# Side-chain recognition between a minibinder and a DUF4276 family protein

The starting design was a 90-residue minibinder set against a DUF4276 family protein from Cyanobacteriota, possibly one domain of it. All structures and outcomes here are computed, with no binding measurements behind them.

Target sequence: MPEPQPNQLLVEGSDDKHVITALRNKHMSKDAFSVKVPNEEDTKEAPNEQGPNGVEALLKNLQESLKQEHIRILGIVVDADQDLAARWQAVGDRLKKAGYKNIPRTPPAEGWVCPSPDPFLPRVGVWLMPDNQLPGMLEDFIAHLIPADDVLRPKAEAIMQEIEQAKINRYKSVHHPKALIHTWLAWQKKPGMPMGQAITARVLNYDKEIALTFVEWLKRLFEMPPA

Starting design: SRKRRLLARFLPAMLARIRRGDGVDPDDLDDDDIDFLYRMYDYAQNPDDGGDQISEDDQDYLYDLYYYFFDDDDDDNAELSSLFKELKSV

Co-folded model of the target and the binder:
């Protein structure tokens, strides 16, 4: 990054960054914000891996970013994972410690935006993948972008169900969304394309309701004037 | 910079193929894609326009467009493919 951007969105990994950047490029000004992945200086060899250490690094980055004077608007996107309420509470606790008030008990379905409580703290926003309501991860969000009339998705689901029932799959059940999306992507014109590229190239439908709701949250967060 | 000089060769070649429909269907690219490519072209041709850096986000967008719409098994595009490989290495 050549210059510090006052509008920043913190995400867990490079796939999240690519997806969200591609959505921004289709729906918003490309200068509206920059996306930051924790520990980018210490490049991970497996950028698609997500786990407790990734979330812990993201939440630490949130706390440190709230102290940065140049940041005026700060968003965070994190997987809800298996326990959405616990994830929401973990983010909320850090924001309360920093001085933010009136944090909702549950995440708003449309994504949360909180005005700055004083001149030295940024406006903040929070989104839990996939949709602030259900447990899950980025790949559940992406699965909603598969065109409704796609004929390959039912085949991928059927084959994966057969493999899982036979217990010959090597992935853990919690990673089923990743397996589904990457199987589906392997059958596209450019096999194995990244999820963000599939958005850019219109292989995924970035005008689906969940994507528009996410983009409207980004607009409320980054494109509204300061209070 | 080396990246800027590579873009100054890459973008005109890419745009020329779009205009001719040579190995790419111009209708596959939407207006936002075309506007973006012209902005990248202007950047590559104007040394005074904001320095020698393009954002990582702009690079990803350019690479997505090239990889999906242009990077095919067409042997007639050896020069463009070679420029793209150099761009990625910088």
């Amino acid at each position: 990054m050549p210059e510090p951007q006052p509008n920043q969105l913190l995400v867990e990994g490079s796939d999240d960054k690519h997806v969200i950047t591609a959505l921004r490029n289709k729906h918003m000004s490309k200068d509206a914000f920059s996306v930051k992945v924790p520990n980018e200086e210490d490049t991970k060899e497996a950028p698609n891996e997500q786990g407790p250490n990734g979330v812990e690094a993201l939440l630490k980055n949130l706390q440190e970013s709230l102290k940065q004077e140049h940041i005026r608007i700060l968003g965070i996107v994190v997987d809800a994972d298996q326990d959405l309420a616990a994830r929401w509470q973990a983010v909320g606790d850090r924001l309360k410690k920093a001085g933010y008030k009136n944090i909702p008990r549950t995440p708003p379905a449309e994504g949360w935006v909180c005005p700055s409580p004083d001149p030295f703290l940024p406006r903040v926003g929070v989104w839990l993948m996939p949709d602030n309501q259900l447990p899950g991860m980025l790949e559940d969000f992406i699965a909603h972008l598969i065109p409704a009339d796609d004929v390959l998705r039912p085949k991928a689901e059927a084959i994966m169900q057969e493999i899982e029932q036979a217990k010959i799959n090597r992935y853990k059940s919690v990673h089923h969304p990743k397996a589904l999306i990457h199987t589906w992507l392997a059958w596209q014109k450019k096999p194995g394309m990244p999820m963000g590229q599939a958005i850019t190239a219109r292989v995924l439908n970035y005008d689906k309701e969940i994507a528009l709701t996410f983009v409207e949250w980004l607009k409320r967060l980054f494109e509204m004037p300061p209070a | 910079s080396r990246k800027r000089r590579l873009l100054a060769r890459f973008l005109p070649a890419m745009l020329a193929r779009i205009r001719r429909g040579d190995g790419v269907d111009p209708d596959d690219l939407d207006d936002d894609d075309i506007d973006f490519l012209y902005r990248m072209y202007d950047y590559a041709q104007n040394p005074d326009d904001g320095g020698d850096q393009i954002s990582e986000d702009d690079q990803d967008y350019l690479y997505d467009l090239y990889y999906y719409f242009f990077d095919d098994d067409d042997d007639d595009n050896a020069e463009l493919s070679s420029l793209f490989k150099e761009l990625k290495s910088v």

The binder's third helix lay across two helical stretches of the target. Binder Glu56 and Asp57 formed salt bridges with target Lys17 and Arg24, while Asp64 hydrogen-bonded to target His18, Gln197 and Thr200. Further along, binder Leu65 rested on target Thr200, and Tyr68 against Lys189, Lys190, Met193, Ala201 and Val203. Outside this helix, binder Asp28, Asp30 and Asp33 gathered around target Arg202.

Each step altered the best design so far, called the parent sequence, and was judged against it. Swaps always refer to the binder.

## Step 1. Positions 56 and 65

Together, p.Glu56Pro and p.Leu65Phe were predicted to be very harmful, and the variant could not be placed with confidence. Proline removed the charge that paired with target Lys17 and can disturb a helix, while phenylalanine may have been too bulky beside target Thr200. Either could have been responsible.

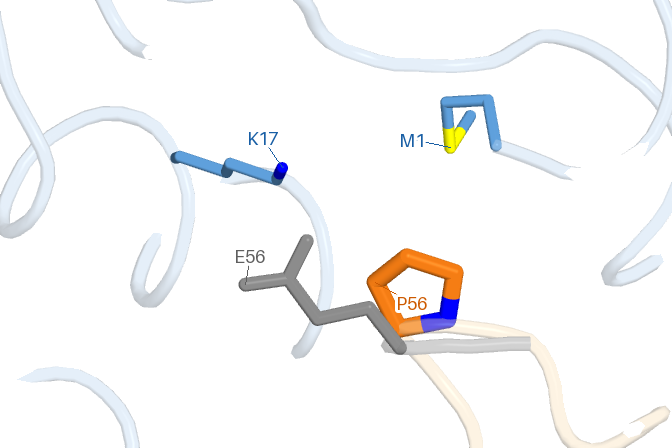
Swap p.Glu56Pro near target Met1 and Lys17, overlaid on the parent's pose, with the old side chain gray, the new one orange and target residues blue. In every panel, a dashed line is a polar contact in that particular model; the discussion ignores those that don't recur across predictions.

## Step 2. Positions 43 and 61

The variant carrying p.Tyr43Glu and p.Tyr61Gln was expected to be a stronger binder and became the parent sequence. Position 43, in the second helix, had no lasting target contact in either form. In the third helix, Tyr61 had leaned on target Asn25 and Thr200, whereas Gln61 hydrogen-bonded to Asn25 and Lys30. An amide plausibly suited this polar patch, though its effect was not isolated. Elsewhere, the backbone of binder Phe70 bonded to target Lys190, while the salt bridges to target Lys26 disappeared.

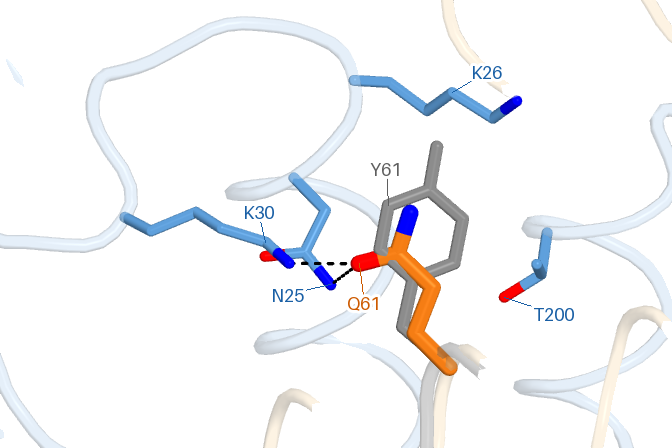
Swap p.Tyr61Gln with target Asn25, Lys26, Lys30 and Thr200.

## Step 3. Positions 29 and 68

A much weaker binder was expected from p.Leu29Asp with p.Tyr68His, and no reliable pose emerged. Leu29, in a loop, had only grazed target Arg202, but Tyr68 had lain against a broad patch including target Met193, Ala201 and Val203. The smaller, more polar histidine probably covered that surface poorly.

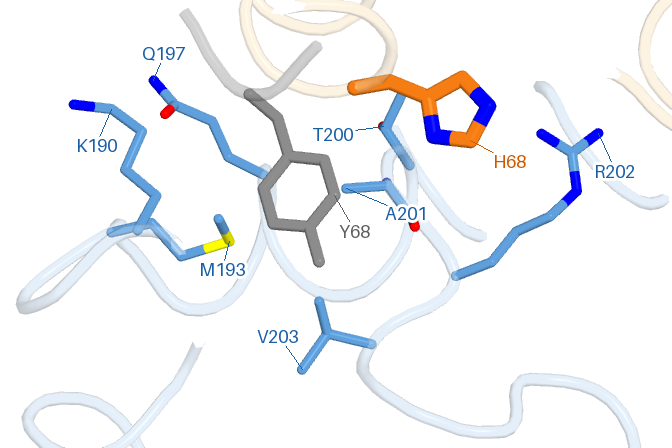
Swap p.Tyr68His among target Lys190, Met193, Gln197 and Thr200 to Val203.

## Step 4. Positions 35 and 67

The swaps p.Asp35Arg and p.Tyr67Asp were predicted to be helpful, and both were carried forward. Position 35, in the second helix, made no persistent target contact before or after. Tyr67's backbone bond to target Lys190 gave way to a hydrogen bond from Asp67 to target Gln197. Binder Asp64 also gained a backbone bond to Gln197, while Phe70 lost its bond to Lys190. Closer engagement of Gln197 may explain the joint benefit.

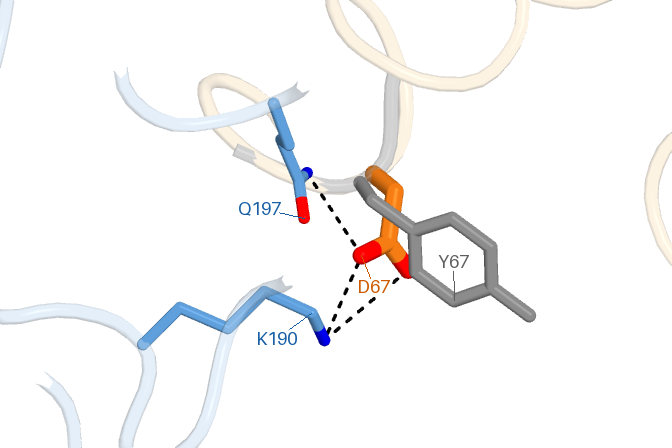
Swap p.Tyr67Asp with target Lys190 and Gln197.

## Step 5. Positions 30 and 36

Combining p.Asp30Leu with p.Phe36Tyr was predicted to do considerable harm. Leu30 still touched target Arg202 from its loop but could not keep the aspartate's salt bridge. In the second helix, Phe36 had rested on target Lys30, which Tyr36 only brushed. The lost charge pairing was a likely cost, though the looser packing could have contributed.

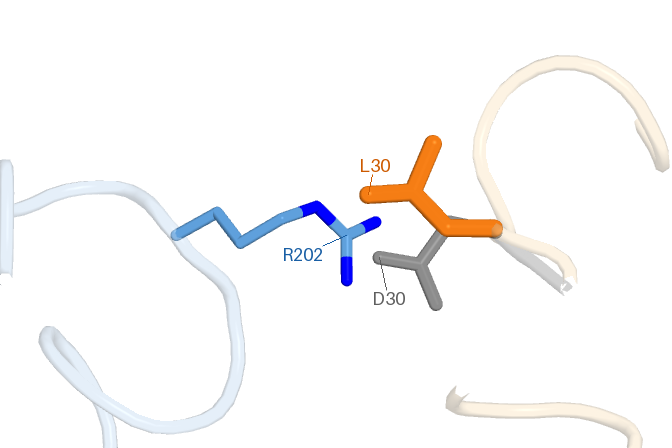
Swap p.Asp30Leu beside target Arg202.

## Step 6. Positions 58 and 64

With p.Asp58Ala and p.Asp64Arg, the design was expected to bind far more weakly, and its placement was uncertain. Alanine removed a third-helix salt bridge to target Lys30. Arginine put a long, positive side chain where a compact carboxylate had linked target His18 and Thr200, a spot it probably fitted badly.

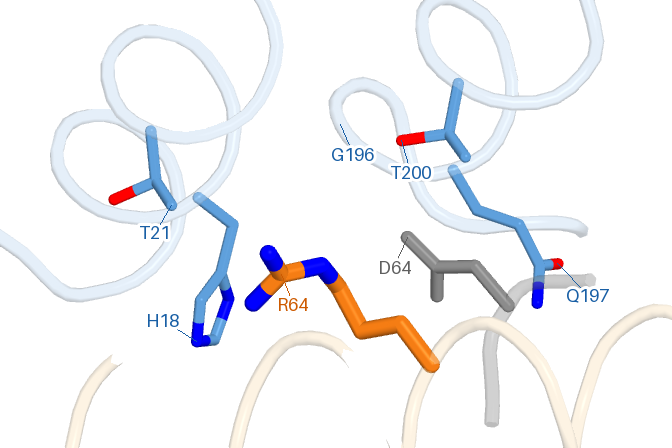
Swap p.Asp64Arg with target His18, Thr21, Gly196, Gln197 and Thr200.

## Step 7. Positions 65 and 67

The pair p.Leu65Gln and p.Asp67Tyr was predicted to be severely harmful, leaving no dependable pose. Tyrosine replaced the aspartate that bonded to target Gln197, but earlier designs had docked with Tyr67. Suspicion therefore fell more on Gln65, a polar substitute for the leucine against target Thr200.

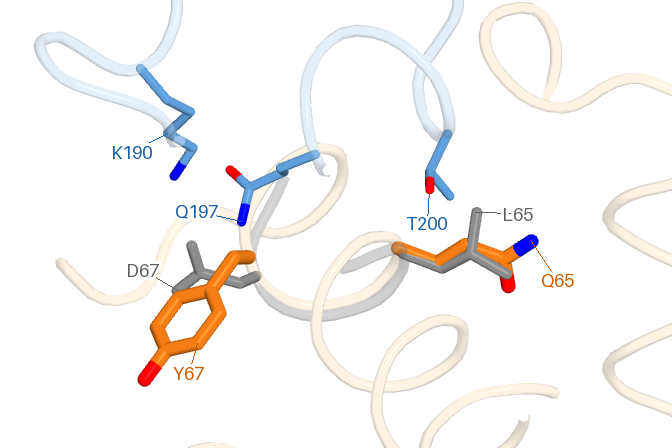
Swaps p.Asp67Tyr and p.Leu65Gln with target Lys190, Gln197 and Thr200.

## Step 8. Positions 57 and 65

Introducing p.Asp57Arg and p.Leu65His gave what was expected to be a far weaker binder, with no trustworthy placement. Asp57 had touched target Thr21 and paired with Arg24, so the reversed charge would be expected to repel. Histidine also replaced the aliphatic contact with target Thr200 with a polar ring.

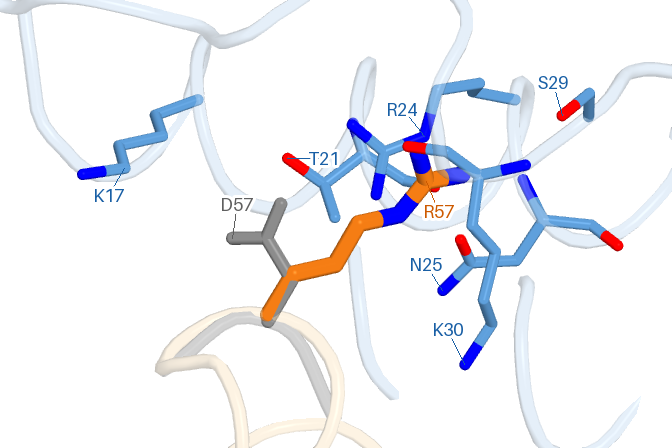
Swap p.Asp57Arg overlaid on the parent's pose, with target Lys17, Thr21, Arg24, Asn25, Ser29 and Lys30.

## Step 9. Positions 61 and 67

The swaps p.Gln61Arg and p.Asp67Leu were predicted to be harmful. Arg61 lay against target Asn25 without glutamine's hydrogen bonds to Asn25 and Lys30. Leu67 lost the bond to target Gln197, although its backbone and that of binder Phe70 reached target Lys190. Those backbone bonds apparently did not make up for the lost ones.

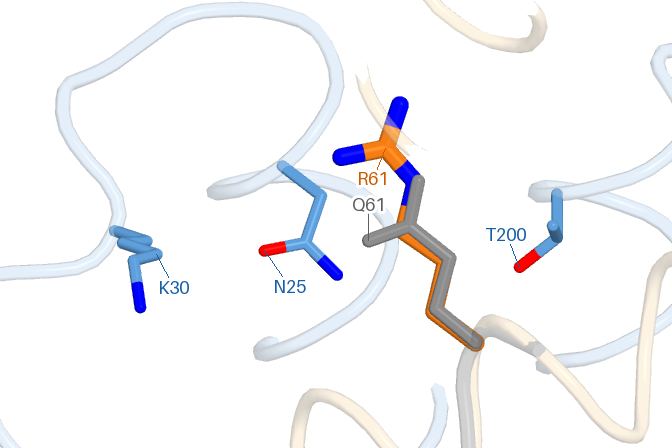
Swap p.Gln61Arg with target Asn25, Lys30 and Thr200.

## Step 10. Positions 39 and 65

Great harm was predicted for p.Arg39Val with p.Leu65Phe, and the binder's position became uncertain. Valine removed a second-helix positive charge near target Lys30, which by itself should have eased repulsion. Phenylalanine at 65 had also featured in step 1, suggesting that the site against target Thr200 accommodated a ring poorly.

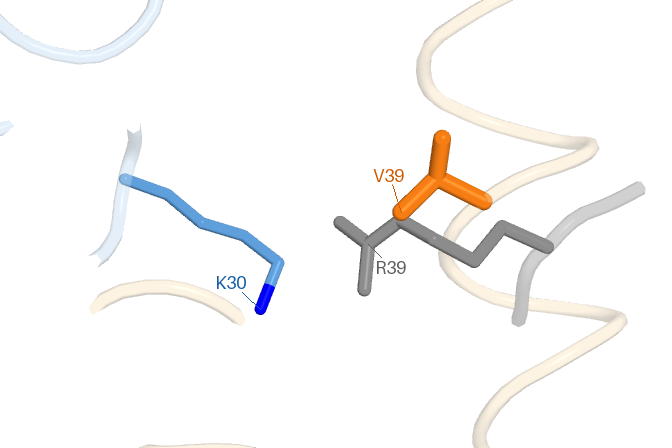
Swap p.Arg39Val near target Lys30.

## Step 11. Positions 23 and 39

The combination of p.Gly23Ser and p.Arg39Asp was predicted to be harmless but no real help, so the parent sequence stayed. Loop position 23 had no regular target contact either way. Asp39 removed the like-charge encounter with target Lys30 without forming a salt bridge, which suggested that the repulsion had cost little.

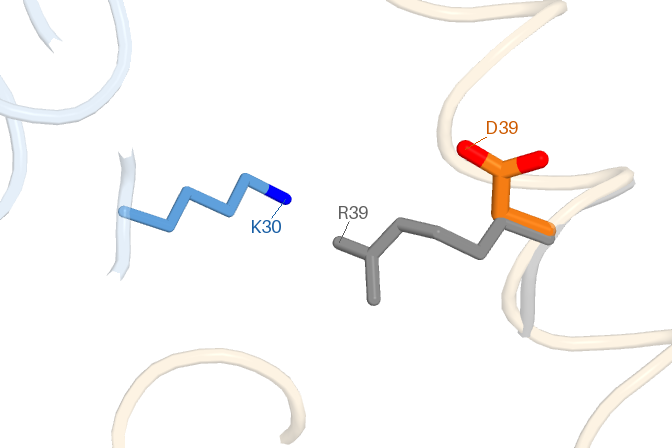
Swap p.Arg39Asp near target Lys30.

## Step 12. Positions 30 and 64

The design bearing p.Asp30Glu and p.Asp64Tyr was expected to be a much weaker binder and could not be docked confidently. Glutamate kept the charge that had paired with target Arg202, with a longer reach. Tyrosine was the more drastic change, plausibly crowding the space between target His18, Gln197 and Thr200.

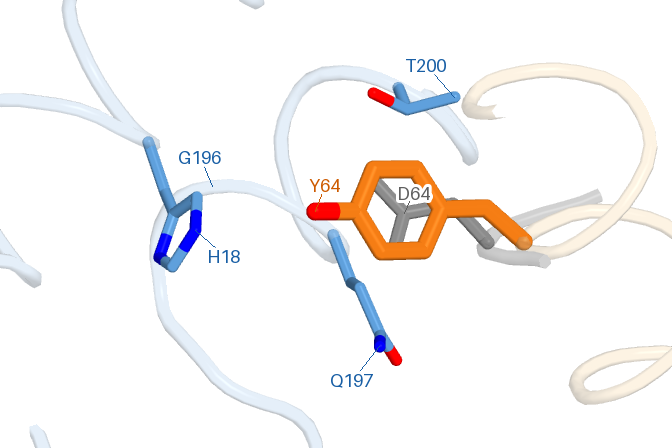
Swap p.Asp64Tyr with target His18, Gly196, Gln197 and Thr200.

## Step 13. Positions 57 and 64

Paired, p.Asp57Ser and p.Asp64Asn were predicted to be highly harmful, and no convincing pose remained. Serine gave up the salt bridge to target Arg24. Asparagine kept aspartate's size but lost the charge and exchanged an acceptor oxygen for a donor group, possibly mismatching target His18 or Thr200. The two effects could not be separated.

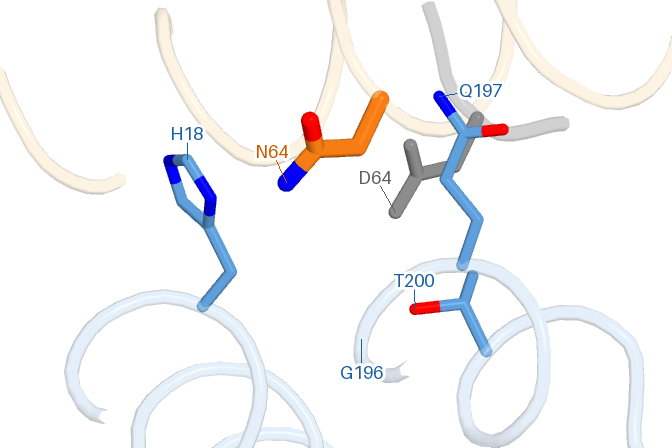
Swap p.Asp64Asn with target His18, Gly196, Gln197 and Thr200.

## Step 14. Positions 33 and 64

Far weaker binding was expected after p.Asp33Val and p.Asp64Thr, with the arrangement left unresolved. Valine removed the second helix's salt bridge to target Arg202. Threonine's lone hydroxyl probably could not span target His18 and Thr200 as the carboxylate had.

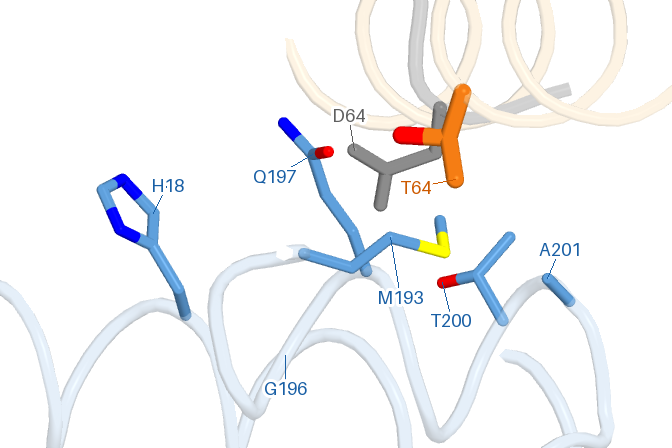
Swap p.Asp64Thr with target His18, Met193, Gly196, Gln197, Thr200 and Ala201.

## Step 15. Positions 56 and 68

The swaps p.Glu56Phe and p.Tyr68Leu were predicted to be very harmful. Phe56 lost the salt bridge to target Lys17 and found no other steady partner. Leu68 kept target Met193 and Ala201 and met Gln197 and Thr200, but no longer reached Lys189, Lys190 or Val203. Binder Asp25 and Asp28 gained salt bridges to target Lys189, yet Asp64 lost its bond to His18 and Gln61 its bond to Asn25. The third helix seemed to have shifted, so hydrophobicity alone may not have sufficed at 68.

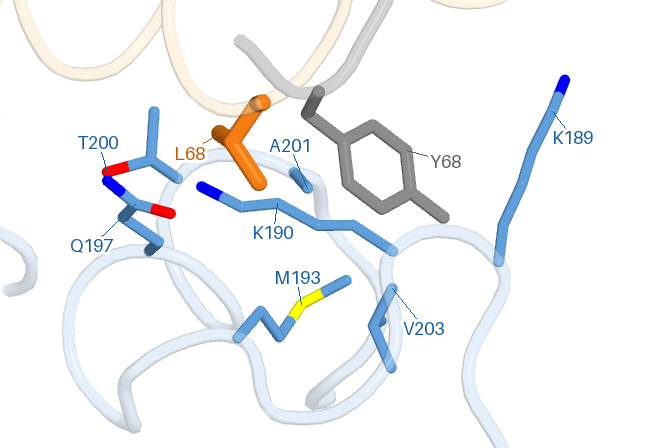
Swap p.Tyr68Leu with target Lys189, Lys190, Met193, Gln197, Thr200, Ala201 and Val203.

## Step 16. Positions 64 and 68

A much weaker binder, with no credible placement, was expected from p.Asp64Gly and p.Tyr68Arg. Glycine removed the side chain that bonded to target His18 and Thr200, and tends to loosen helices. Arginine replaced the aromatic ring with a positive charge, probably unwelcome beside target Lys189 and Lys190.

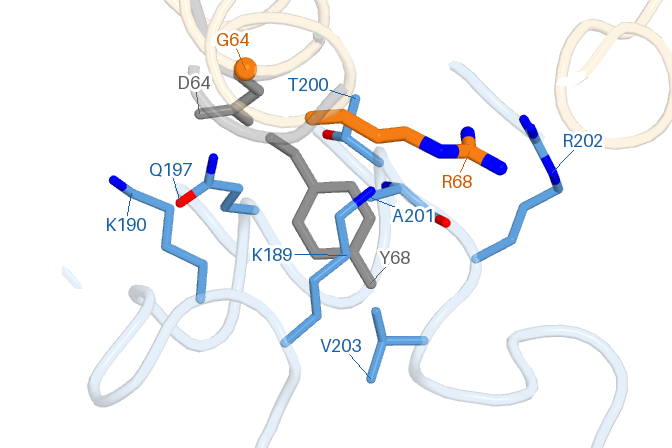
Swaps p.Tyr68Arg and p.Asp64Gly overlaid on the parent's pose, with target Lys189, Lys190, Gln197 and Thr200 to Val203.

## Step 17. Positions 57 and 60

Made together, p.Asp57Glu and p.Asp60Tyr were predicted to be helpful, and the variant became the parent sequence. Glu57 preserved the contact with target Thr21 and the salt bridge to Arg24, adding packing on Arg24 and a backbone bond to Asn25, although it approached the like-charged target Asp31. Asp60 had lacked a steady partner, whereas Tyr60 lay on target His18 and Thr21. Binder Asp28 also gained a salt bridge to target Lys189, while Gln61 lost its bond to Asn25. Covering more of the target helix while keeping the charge pair plausibly explained the gain.

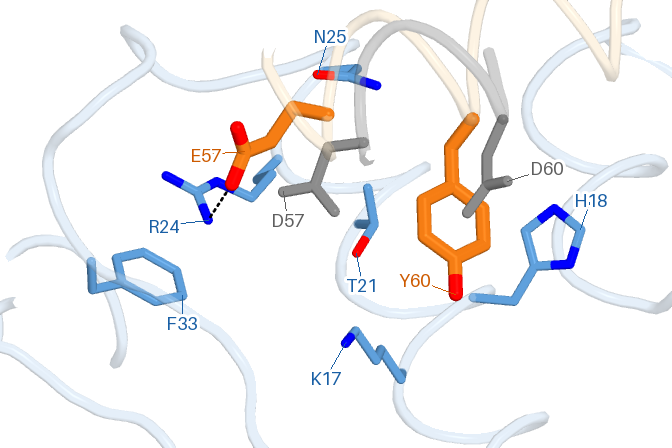
Swaps p.Asp57Glu and p.Asp60Tyr with target Lys17, His18, Thr21, Arg24, Asn25 and Phe33.

## Step 18. Positions 28 and 64

The pair p.Asp28Glu and p.Asp64Leu was predicted to be strongly harmful, and the pose became unreliable. Glutamate lengthened a loop residue that had paired with target Lys189 and bonded through its backbone to Arg202. Leucine's side chain could form no hydrogen bonds with target His18 or Thr200, making it the likelier cause.

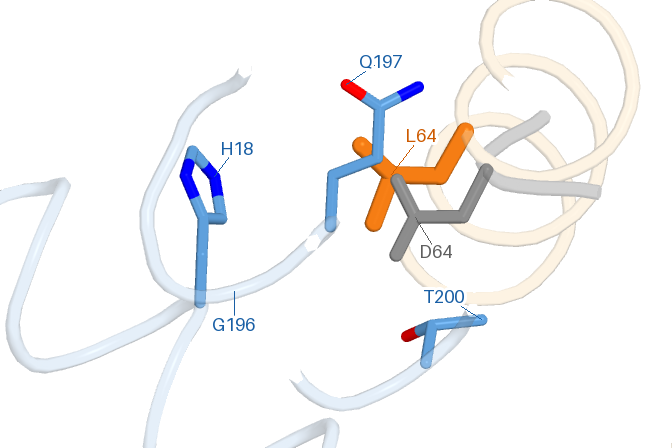
Swap p.Asp64Leu with target His18, Gly196, Gln197 and Thr200.

## What the target wanted from a binder

The best design came from step 17 and carried p.Asp35Arg, p.Tyr43Glu, p.Asp57Glu, p.Asp60Tyr, p.Tyr61Gln and p.Tyr67Asp. It was expected to be a far stronger binder than the starting design, and its interface was modelled with confidence.

Final design: SRKRRLLARFLPAMLARIRRGDGVDPDDLDDDDIRFLYRMYDEAQNPDDGGDQISEEDQYQLYDLYDYFFDDDDDDNAELSSLFKELKSV

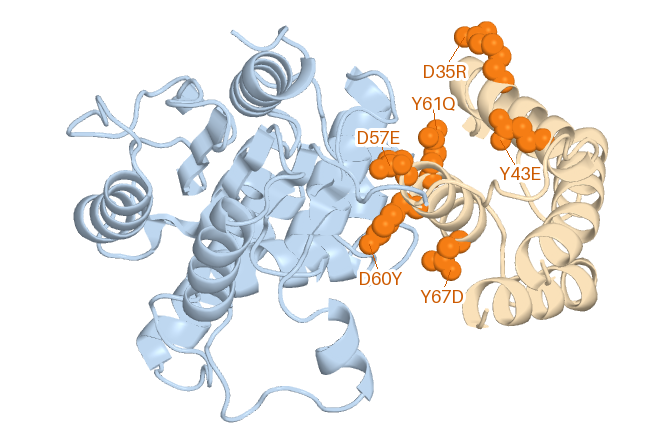
The final complex, with the target pale blue, the binder pale orange and side chains that differ from the start as orange spheres.

The predictions favored a third helix anchored by Asp64 between target His18 and Thr200, an aliphatic Leu65 on Thr200, and the broad ring of Tyr68 over Met193, Ala201 and Val203. Every variant altering one of these binder positions fared far worse, although each also carried another swap.

Around that core, the predictions favored acids facing the target's positive charges: binder 56 toward Lys17, 57 toward Arg24, 58 toward Lys30, 28 toward Lys189, and 30 and 33 toward Arg202. The improved variants also brought an aromatic residue at 60 over target His18 and Thr21, and hydrogen-bonding side chains at 61 and 67, near target Lys30 and Gln197. The changes to avoid were neutralizing or reversing the paired acids, replacing the carboxylate at 64, putting rings or polar groups at 65, and using a smaller or positively charged residue at 68.